# Shaping a nanobody against a Gemmataceae DUF5667 protein

The target is a DUF5667 domain-containing protein from Gemmataceae, possibly just one domain of it: MKAKRWGVTTGVMLVLSAWVGAQAPGRVLPAADRARLFQHHRVLAGMLVDHGLDLAASRHPLDRAEECQRTARTLGQALHRAAQEQDTSRLNQLSELLVLVIREGLAPTLHEAARLISPQSPEAKRLRDIRDRSRGELAQLRQQLTLEEAAERGLPLQTVLERLTSAESQLRLLGEEASTPASSSR

The starting binder is a 121-residue nanobody: QVQLVESGGGLVQPGGSLRLSCAASGIIFDISLAGWYRQAPGKQRELVARSLNSANTKYADSVKGRFTISRDNDKSTVYLQMNSLKPEDTAVYYCNIFGALSSSVKYVNSWGQGTQVTVSS

Predicted structure:
């Protein structure tokens, strides 16, 4: 099997299909952005395909939330690498996809789970652990990119930082303060 | 809409101390990168100190051990404690804050108007 050719084109389409099918119908990246993502991110596309297949197989809300969180982590790591490589096009595309995963995948899944899970159950702790890990990883990424902008490396990080700040705010649970994103991971 | 109010500059003898303050409004201060730059006559503006939090603080080599940056997030204020001042510390000191607007979370890079620090005998 020609895994290299398969991984470039098929992997991105499969990941996008699994994400759209698992989250909200009709949400897709524009075709040019999908193709560009595959051309420059073959290893990333393989990882995203694996996450998408695991998500499609998951039935329990917290198992689905875990797969969304792992997808967000993979995208966040790729986003940080794109910043280190000064790849402006990839920065924009990955930050849009990361926001999509949080807004359409992780946050709705955690909110659904929170309505169904007894506060005293072991599942309630698991739910909070997934949410806290996800918010902490986003905050750490935001802090890292804030320091990169201050280094004046010529990257337009302001829009990416805005997206991360908004994504952090999407992970609040019922009854929590809705003012600012997580201040820091320390 | 960001406002930065700098204070604490002045004239001091060598070996003396000053504390600069910069109070910010219109931004989400606790996630902002806040710092101090200085510019001496005929020189380029240079970083003195900056802080995102206690784990992410940086000093220029020339001020390490003498200057301390600190933050009060409740007052949205960044401070620079300058000890053991030397004539070469004479410059205009500028507050710089990079952070999200309170109203829109759009990130902006904001500068104070500057405060003169003069170290002479």
């Amino acid at each position: 099997m020609k895994a290299k050719r398969w991984g470039v084109t098929t992997g991105v389409m499969l990941v996008l299909s699994a994400w759209v099918g698992a989250q909200a119908p009709g949400r897709v990246l524009p075709a040019a952005d999908r193709a560009r993502l595959f051309q420059h991110h073959r290893v990333l596309a393989g990882m995203l395909v694996d996450h998408g297949l695991d998500l499609a197989a998951s039935r329990h809300p917290l198992d689905r939330a875990e797969e969304c969180q792992r997808t967000a982590r993979t995208l966040g790591q790729a986003l940080h690498r794109a910043a280190q490589e000064q790849d402006t096009s990839r920065l924009n595309q990955l930050s849009e996809l990361l926001v999509l995963v949080i807004r359409e995948g992780l946050a709705p899944t955690l909110h659904e789970a929170a309505r169904l899970i007894s506060p005293q159950s072991p599942e309630a702790k698991r739910l909070r652990d997934i949410r806290d890990r996800s918010r902490g990883e986003l905050a750490q990424l935001r802090q890292q990119l804030t320091l990169e902008e201050a280094a004046e490396r010529g990257l337009p990080l302001q829009t990416v930082l805005e997206r991360l700040t908004s994504a952090e705010s999407q992970l609040r649970l019922l009854g929590e303060e809705a003012s600012t994103p997580a201040s820091s991971s320390r | 809409q960001v406002q930065l109010v700098e204070s604490g500059g002045g004239l001091v003898q060598p070996g003396g101390s000053l504390r600069l303050s910069c109070a910010a409004s219109g931004i989400i201060f606790d996630i902002s990168l806040a710092g101090w730059y200085r510019q001496a006559p005929g020189k380029q503006r240079e970083l003195v100190a900056r802080s995102l939090n206690s784990a992410n603080t940086k000093y220029a080599d020339s001020v390490k051990g003498r200057f301390t940056i600190s933050r009060d997030n409740d007052k949205s204020t960044v401070y620079l404690q300058m000890n053991s001042l030397k004539p070469e510390d004479t410059a205009v000191y500028y507050c710089n804050i990079f952070g999200a607007l309170s109203s829109s979370v759009k990130y902006v890079n904001s500068w104070g108007q500057g405060t003169q620090v003069t170290v002479s005998s």

The site spans two helical stretches of the target, Arg142 to Ala150 and Gln158 to Arg172, with Glu152 in the loop between them. The nanobody meets the first with all three binding loops (CDR1, CDR2 and CDR3) and the second with CDR3. Residues are numbered sequentially along each chain, not by an antibody scheme.

Every structure and outcome here comes from computer prediction rather than measurement. Each variant is built from, and compared with, the best design so far, called the working design.

## CDR3 and its neighbouring loops

What happens when the binder's CDR3 takes Phe98→Pro and Tyr107→Ser? The variant underperforms in silico by a wide margin. In the starting design, Phe98 rests against the target's Thr146, Glu149, Gln158 and Leu161, bridging both helices. Tyr107 lies against Gln158, Leu161 and Glu162 and hydrogen-bonds to Thr165. With both rings gone, no reliable binding arrangement is predicted, plausibly because proline and serine cannot cover the same surface.

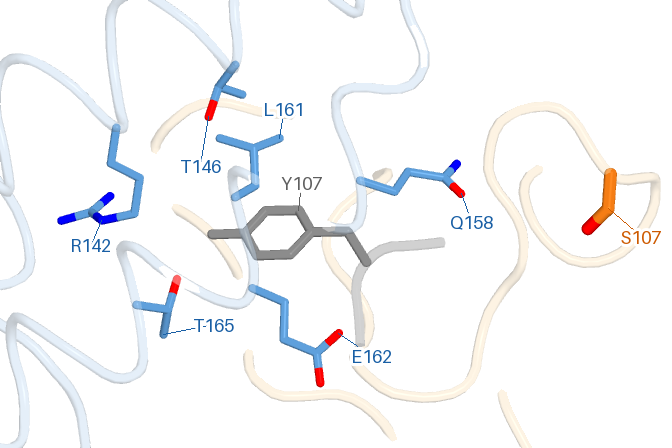
Tyr107→Ser is laid onto the earlier design's pose, with the old side chain in gray, the new one in orange and target residues, including Gln158, Leu161, Glu162 and Thr165, in blue. Throughout, dashed lines are the polar contacts of just the one model drawn; the text goes by what most predictions agree on, which may be fewer bonds.

How does Tyr107→Phe fare alongside Asn53→Tyr in CDR2? It falls far behind the working design in silico, and its placement on the target is uncertain. Phenylalanine keeps the ring but lacks the hydroxyl that lets tyrosine hydrogen-bond. Meanwhile Asn53, which only grazes the target's Gln143, becomes much bulkier. Either the missing polar group or the added bulk could be responsible.

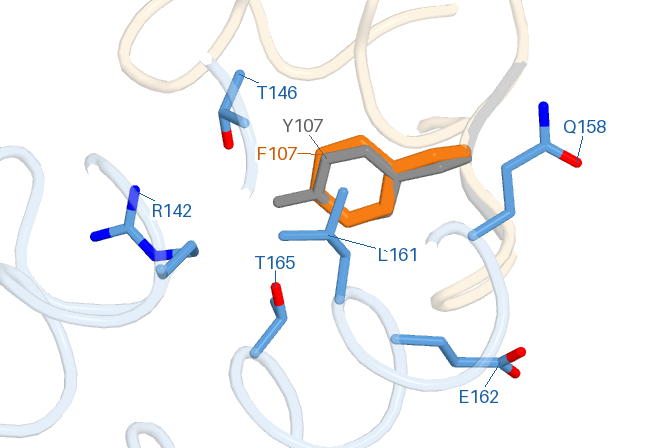
Tyr107→Phe is laid onto the earlier design's pose near the target's Gln158, Leu161, Glu162 and Thr165.

What about Phe98→Met with Ser104→Leu, both in CDR3? This pair heavily underperforms in silico, yielding no dependable model of the complex. Methionine is hydrophobic but flexible, and may be a poor replacement for a flat ring between two helices. Leucine also puts a greasy group where Ser104 just brushes the target's acidic Glu162.

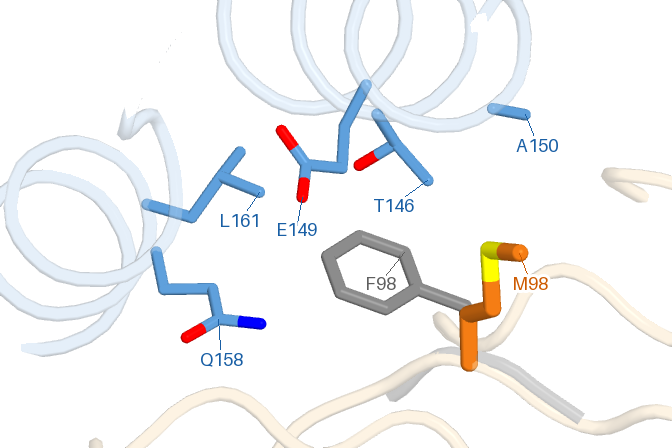
Phe98→Met is laid onto the earlier design's pose beside the target's Thr146, Glu149, Gln158 and Leu161.

Where do Leu33→His in CDR1 and Arg50→Pro in CDR2 lead? They leave the variant far below the working design in silico. Both original residues sit against the target's Ala150, and the variant has no settled position. Histidine brings polarity to a small nonpolar contact, while proline may distort the strand leading into CDR2.

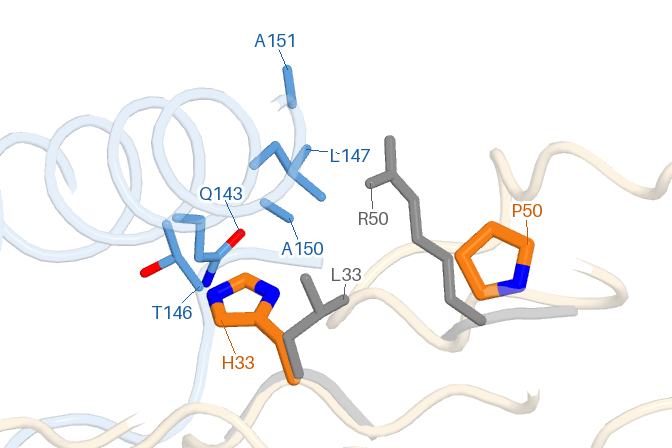
Leu33→His and Arg50→Pro are laid onto the earlier design's pose near the target's Thr146, Leu147 and Ala150.

How does CDR3 respond to Phe98→His and Val105→Arg? The result strongly underperforms in silico, and the prediction cannot place the binder with confidence. Histidine offers a smaller, more polar ring to the patch around the target's Leu161. Arginine replaces a compact valine lying on Thr165 with a long, charged chain. Either could upset the fit.

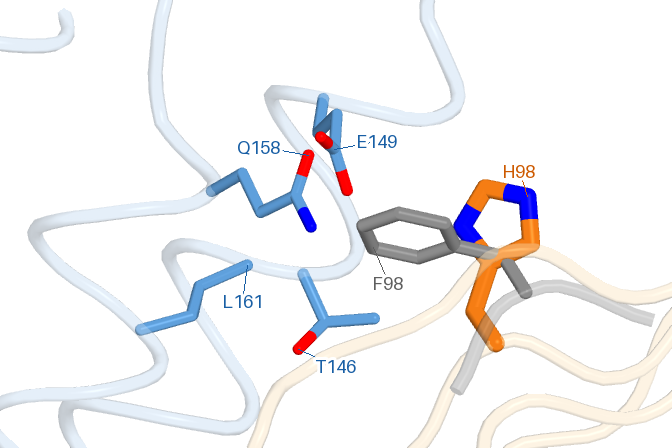
Phe98→His is shown with the target's Thr146, Glu149, Gln158 and Leu161.

And if CDR3 receives Tyr107→Trp and Asn109→Arg? The variant outperforms the start in silico by a wide margin and becomes the working design. Trp107 keeps tyrosine's contacts with the target's Gln158, Leu161 and Glu162, along with a hydrogen bond to Thr165. It also reaches Arg142 on the other helix and hydrogen-bonds to the backbone of Leu161. Arg109 forms a salt bridge with Glu149, where asparagine had no lasting contact, and the binder's Leu33 now meets Thr146. A broader ring that can still donate a hydrogen bond seems well suited here, although this variant cannot apportion the gain between the two substitutions.

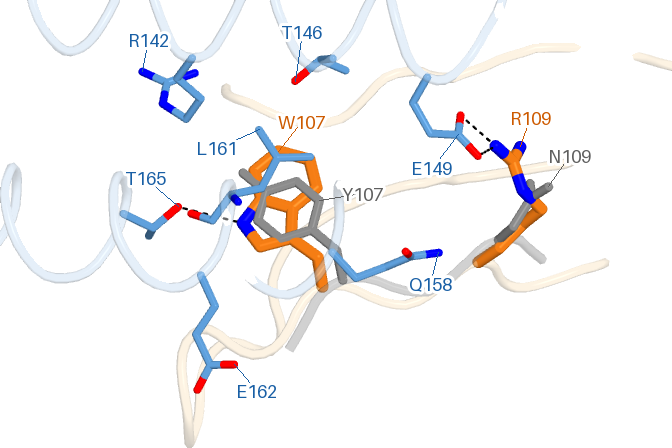
Tyr107→Trp and Asn109→Arg are shown with the target's Arg142, Glu149, Gln158, Leu161, Glu162 and Thr165.

What does Phe98→His do on this new background, paired with Ser104→Phe? In silico, the pair badly underperforms the working design. His98 touches and hydrogen-bonds to the target's Glu149 but gives up Thr146, Gln158 and Leu161, and Phe104 finds no steady partner. The binder's Arg50 loses both its packing on Ala150 and the hydrogen bond it makes to that residue's backbone in the working design. New contacts appear, from Val105 and Trp107 to Glu162 and from Arg109 to Glu152, but apparently do not compensate. The pattern suggests that spanning both helices at position 98 matters more than an extra polar bond.

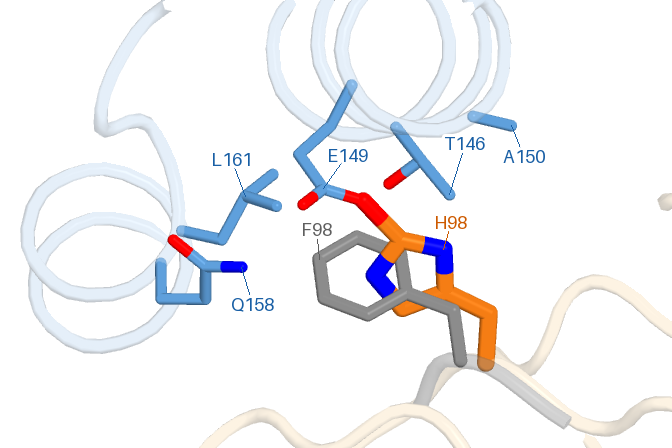
Phe98→His is shown among the target's Thr146, Glu149, Ala150, Gln158 and Leu161.

## CDR1 and CDR2 along the Arg142–Ala150 helix

What follows from Arg50→Ile and Asn56→Asp in CDR2? The variant plainly underperforms in silico. Ile50 hardly reaches the target's Ala150, and its side chain cannot replace arginine's hydrogen bond. Asp56 still lies on Leu147, but now sets a charge against a hydrophobic residue. The binder's Leu33 and Phe98 both lose Thr146, while Val105 gains Glu162 and Ser166 and Trp107 gains a backbone hydrogen bond with Gln158. The binder appears to trade its hold on the first helix for contact with the second, at a net cost.

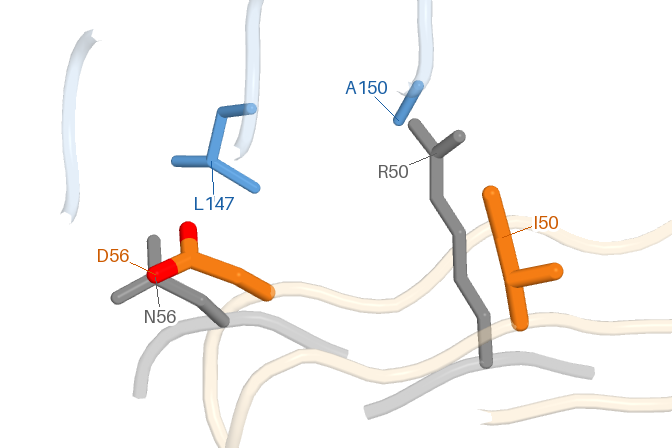
Arg50→Ile and Asn56→Asp are shown beside the target's Leu147 and Ala150.

How do Leu33→Gln in CDR1 and Asn53→Leu in CDR2 compare? They fall well short of the working design in silico, with no trustworthy placement on the target. Leu33 had covered the target's Thr146 and Ala150, whose methyl groups probably suit leucine better than a polar amide. Position 53 loses its own amide at the fringe of Gln143, so the cause remains open.

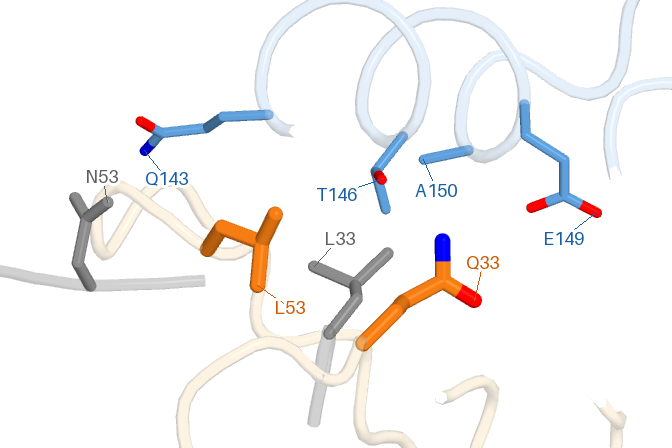
Leu33→Gln and Asn53→Leu are shown near the target's Gln143, Thr146 and Ala150.

What comes of Ile31→Thr in CDR1 with Leu52→Phe in CDR2? This variant underperforms markedly in silico. Thr31 still meets the target's Arg142, though with less hydrocarbon surface than isoleucine. Phe52 keeps Gln143 but shifts from Leu147 to Thr146, and the binder's Val105 picks up Ser166. Losing the leucine-to-leucine contact may hurt, but these modest changes do not fully explain so large a drop.

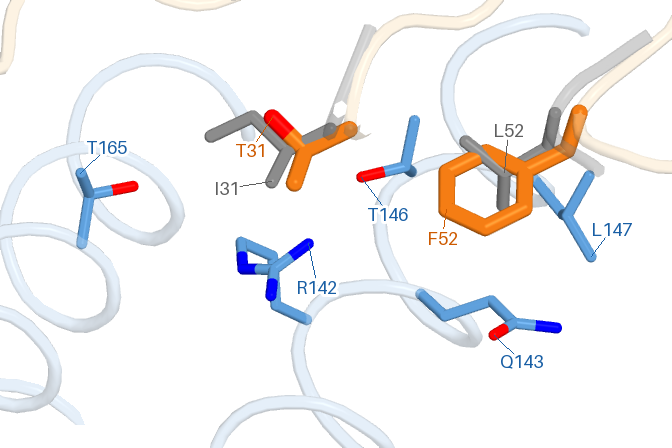
Ile31→Thr and Leu52→Phe are shown with the target's Arg142, Gln143, Thr146 and Leu147.

What if Asn56→Ile in CDR2 accompanies Arg109→Lys in CDR3? The working design outperforms this variant in silico by a large margin. Locally, little is lost: Ile56 stays on the target's Leu147, and Lys109 keeps the salt bridge to Glu149 while also packing against it. Farther away, the binder's Arg50 lets go of Ala150 entirely and Trp107 loses Gln158. Chemically reasonable swaps can evidently disturb contacts elsewhere, though which one does so here is unclear.

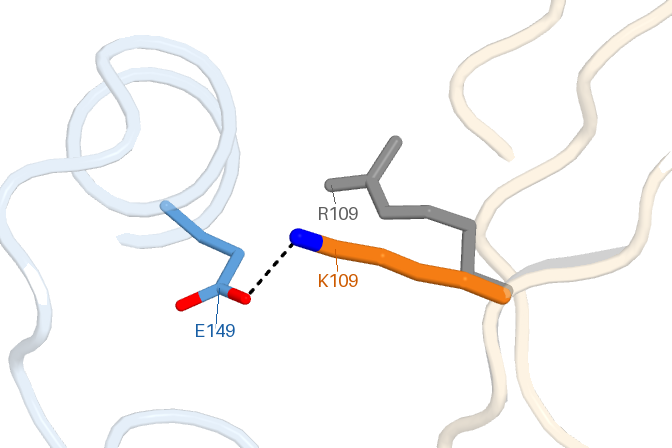
Arg109→Lys is shown next to the target's Glu149.

## CDR3 from position 104 to 109

What is the effect of Ser104→Asn with Arg109→Asn? The variant roughly matches the working design in silico, and neither substitution is kept. Asn104 skims the target's Glu162 much as serine did, while Asn109 has no stable contact, so the salt bridge to Glu149 disappears. Unless Asn104 hides a loss, that bridge adds little, perhaps because exposed charges are already well satisfied by water. This points toward Trp107 as the likelier source of the earlier gain.

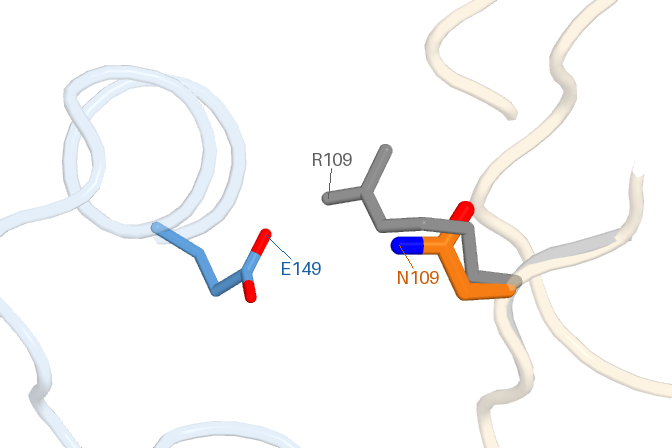
Arg109→Asn is shown next to the target's Glu149.

How does Ser104→Asn do when its partner is Val105→Tyr? This variant clearly outperforms the working design in silico and takes its place, carrying both substitutions forward. Valine touched only the target's Thr165. Tyrosine extends along the helix over Thr165, Ser166 and Ser169, and hydrogen-bonds to Ser169. Small polar side chains like these can leave room for a ring while offering a partner for its hydroxyl. Asn104 still makes only glancing contact with Glu162, so Tyr105 is the probable contributor, though it is not tested alone.

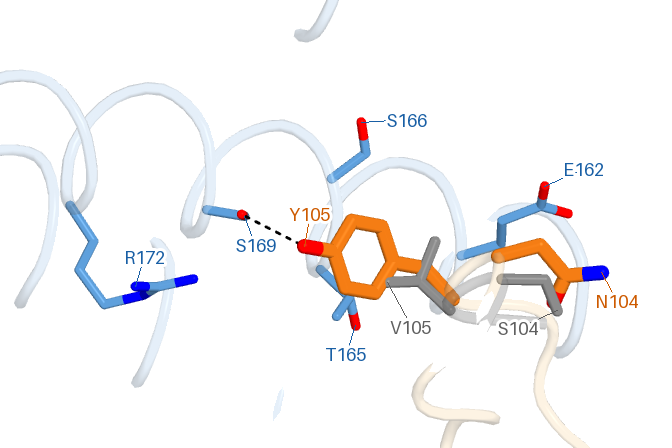
Val105→Tyr and Ser104→Asn are shown with the target's Glu162, Thr165, Ser166 and Ser169.

What happens with Tyr105→Val and Trp107→Tyr, which restore two starting residues? The variant underperforms in silico, clearly but not drastically. Val105 retreats to the target's Thr165 alone. Tyr107 retains its original contacts but lacks tryptophan's reach to Arg142 and its hydrogen bond to the Leu161 backbone. The binder's Leu52 gains Thr146, which seemingly cannot make up the difference. The result supports the two larger side chains as a pair, without separating their effects.

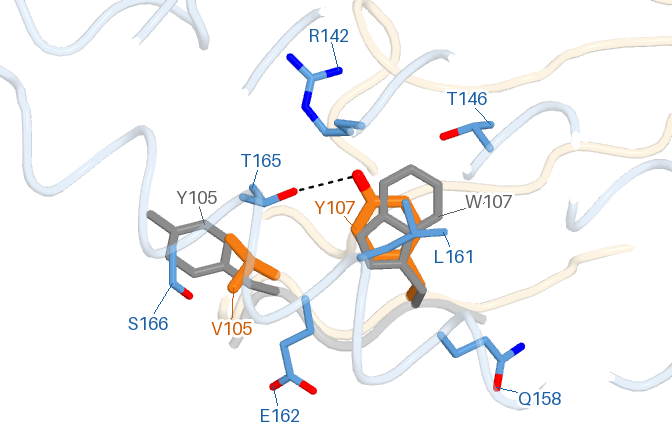
Trp107→Tyr and Tyr105→Val are shown with the target's Arg142, Leu161, Glu162, Thr165 and Ser166.

Where do Asn53→Ser in CDR2 and Trp107→Lys in CDR3 leave the binder? It severely underperforms in silico, and no convincing complex is predicted. Asn53 makes only marginal contact with the target's Gln143, whereas Trp107 touches both helices and forms two hydrogen bonds. Lysine could in principle pair with Glu162, but it has no broad face and would bring positive charge near Arg142. Losing the ring is the likelier cause, although every variant that alters Asn53 also fares badly.

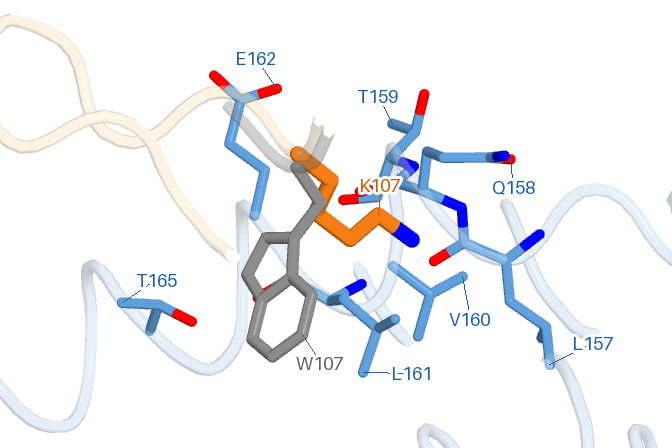
Trp107→Lys is laid onto the earlier design's pose near the target's Gln158, Leu161, Glu162 and Thr165.

## The interface as a whole

The best design overall carries Ser104→Asn, Val105→Tyr, Tyr107→Trp and Asn109→Arg, all in CDR3. It far outperforms the start in silico, and its interface is predicted with confidence.

Its sequence is: QVQLVESGGGLVQPGGSLRLSCAASGIIFDISLAGWYRQAPGKQRELVARSLNSANTKYADSVKGRFTISRDNDKSTVYLQMNSLKPEDTAVYYCNIFGALSSNYKWVRSWGQGTQVTVSS

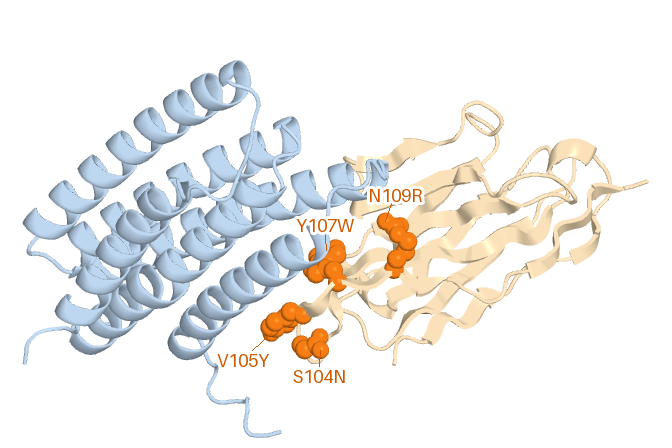
The final complex is shown with the target in pale blue, the binder in pale orange and the side chains that differ from the start as orange spheres.

The predictions favor three aromatic residues in the binder's CDR3. Phenylalanine at 98 spans the two target helices. Tryptophan at 107 covers Arg142, Gln158, Leu161 and Glu162 while hydrogen-bonding to Thr165 and the Leu161 backbone. Tyrosine at 105 extends the interface to Ser166 and Ser169. Position 104 accepts a small polar residue, and the salt bridge from Arg109 to the target's Glu149 appears optional.

Along the first helix, the predictions favor keeping the binder's Ile31 on Arg142, Leu52 on Gln143 and Leu147, Asn56 on Leu147, and Arg50 within hydrogen-bonding reach of the Ala150 backbone. They disfavor variants that replace Phe98, remove the ring or its hydrogen-bonding group at 107, put hydrophobic bulk at 104, or alter Leu33 or Asn53. Because substitutions are always tested in pairs, these preferences are inferences, but together they favor broad rings with well-placed hydrogen bonds, added without loosening the contacts on the first helix.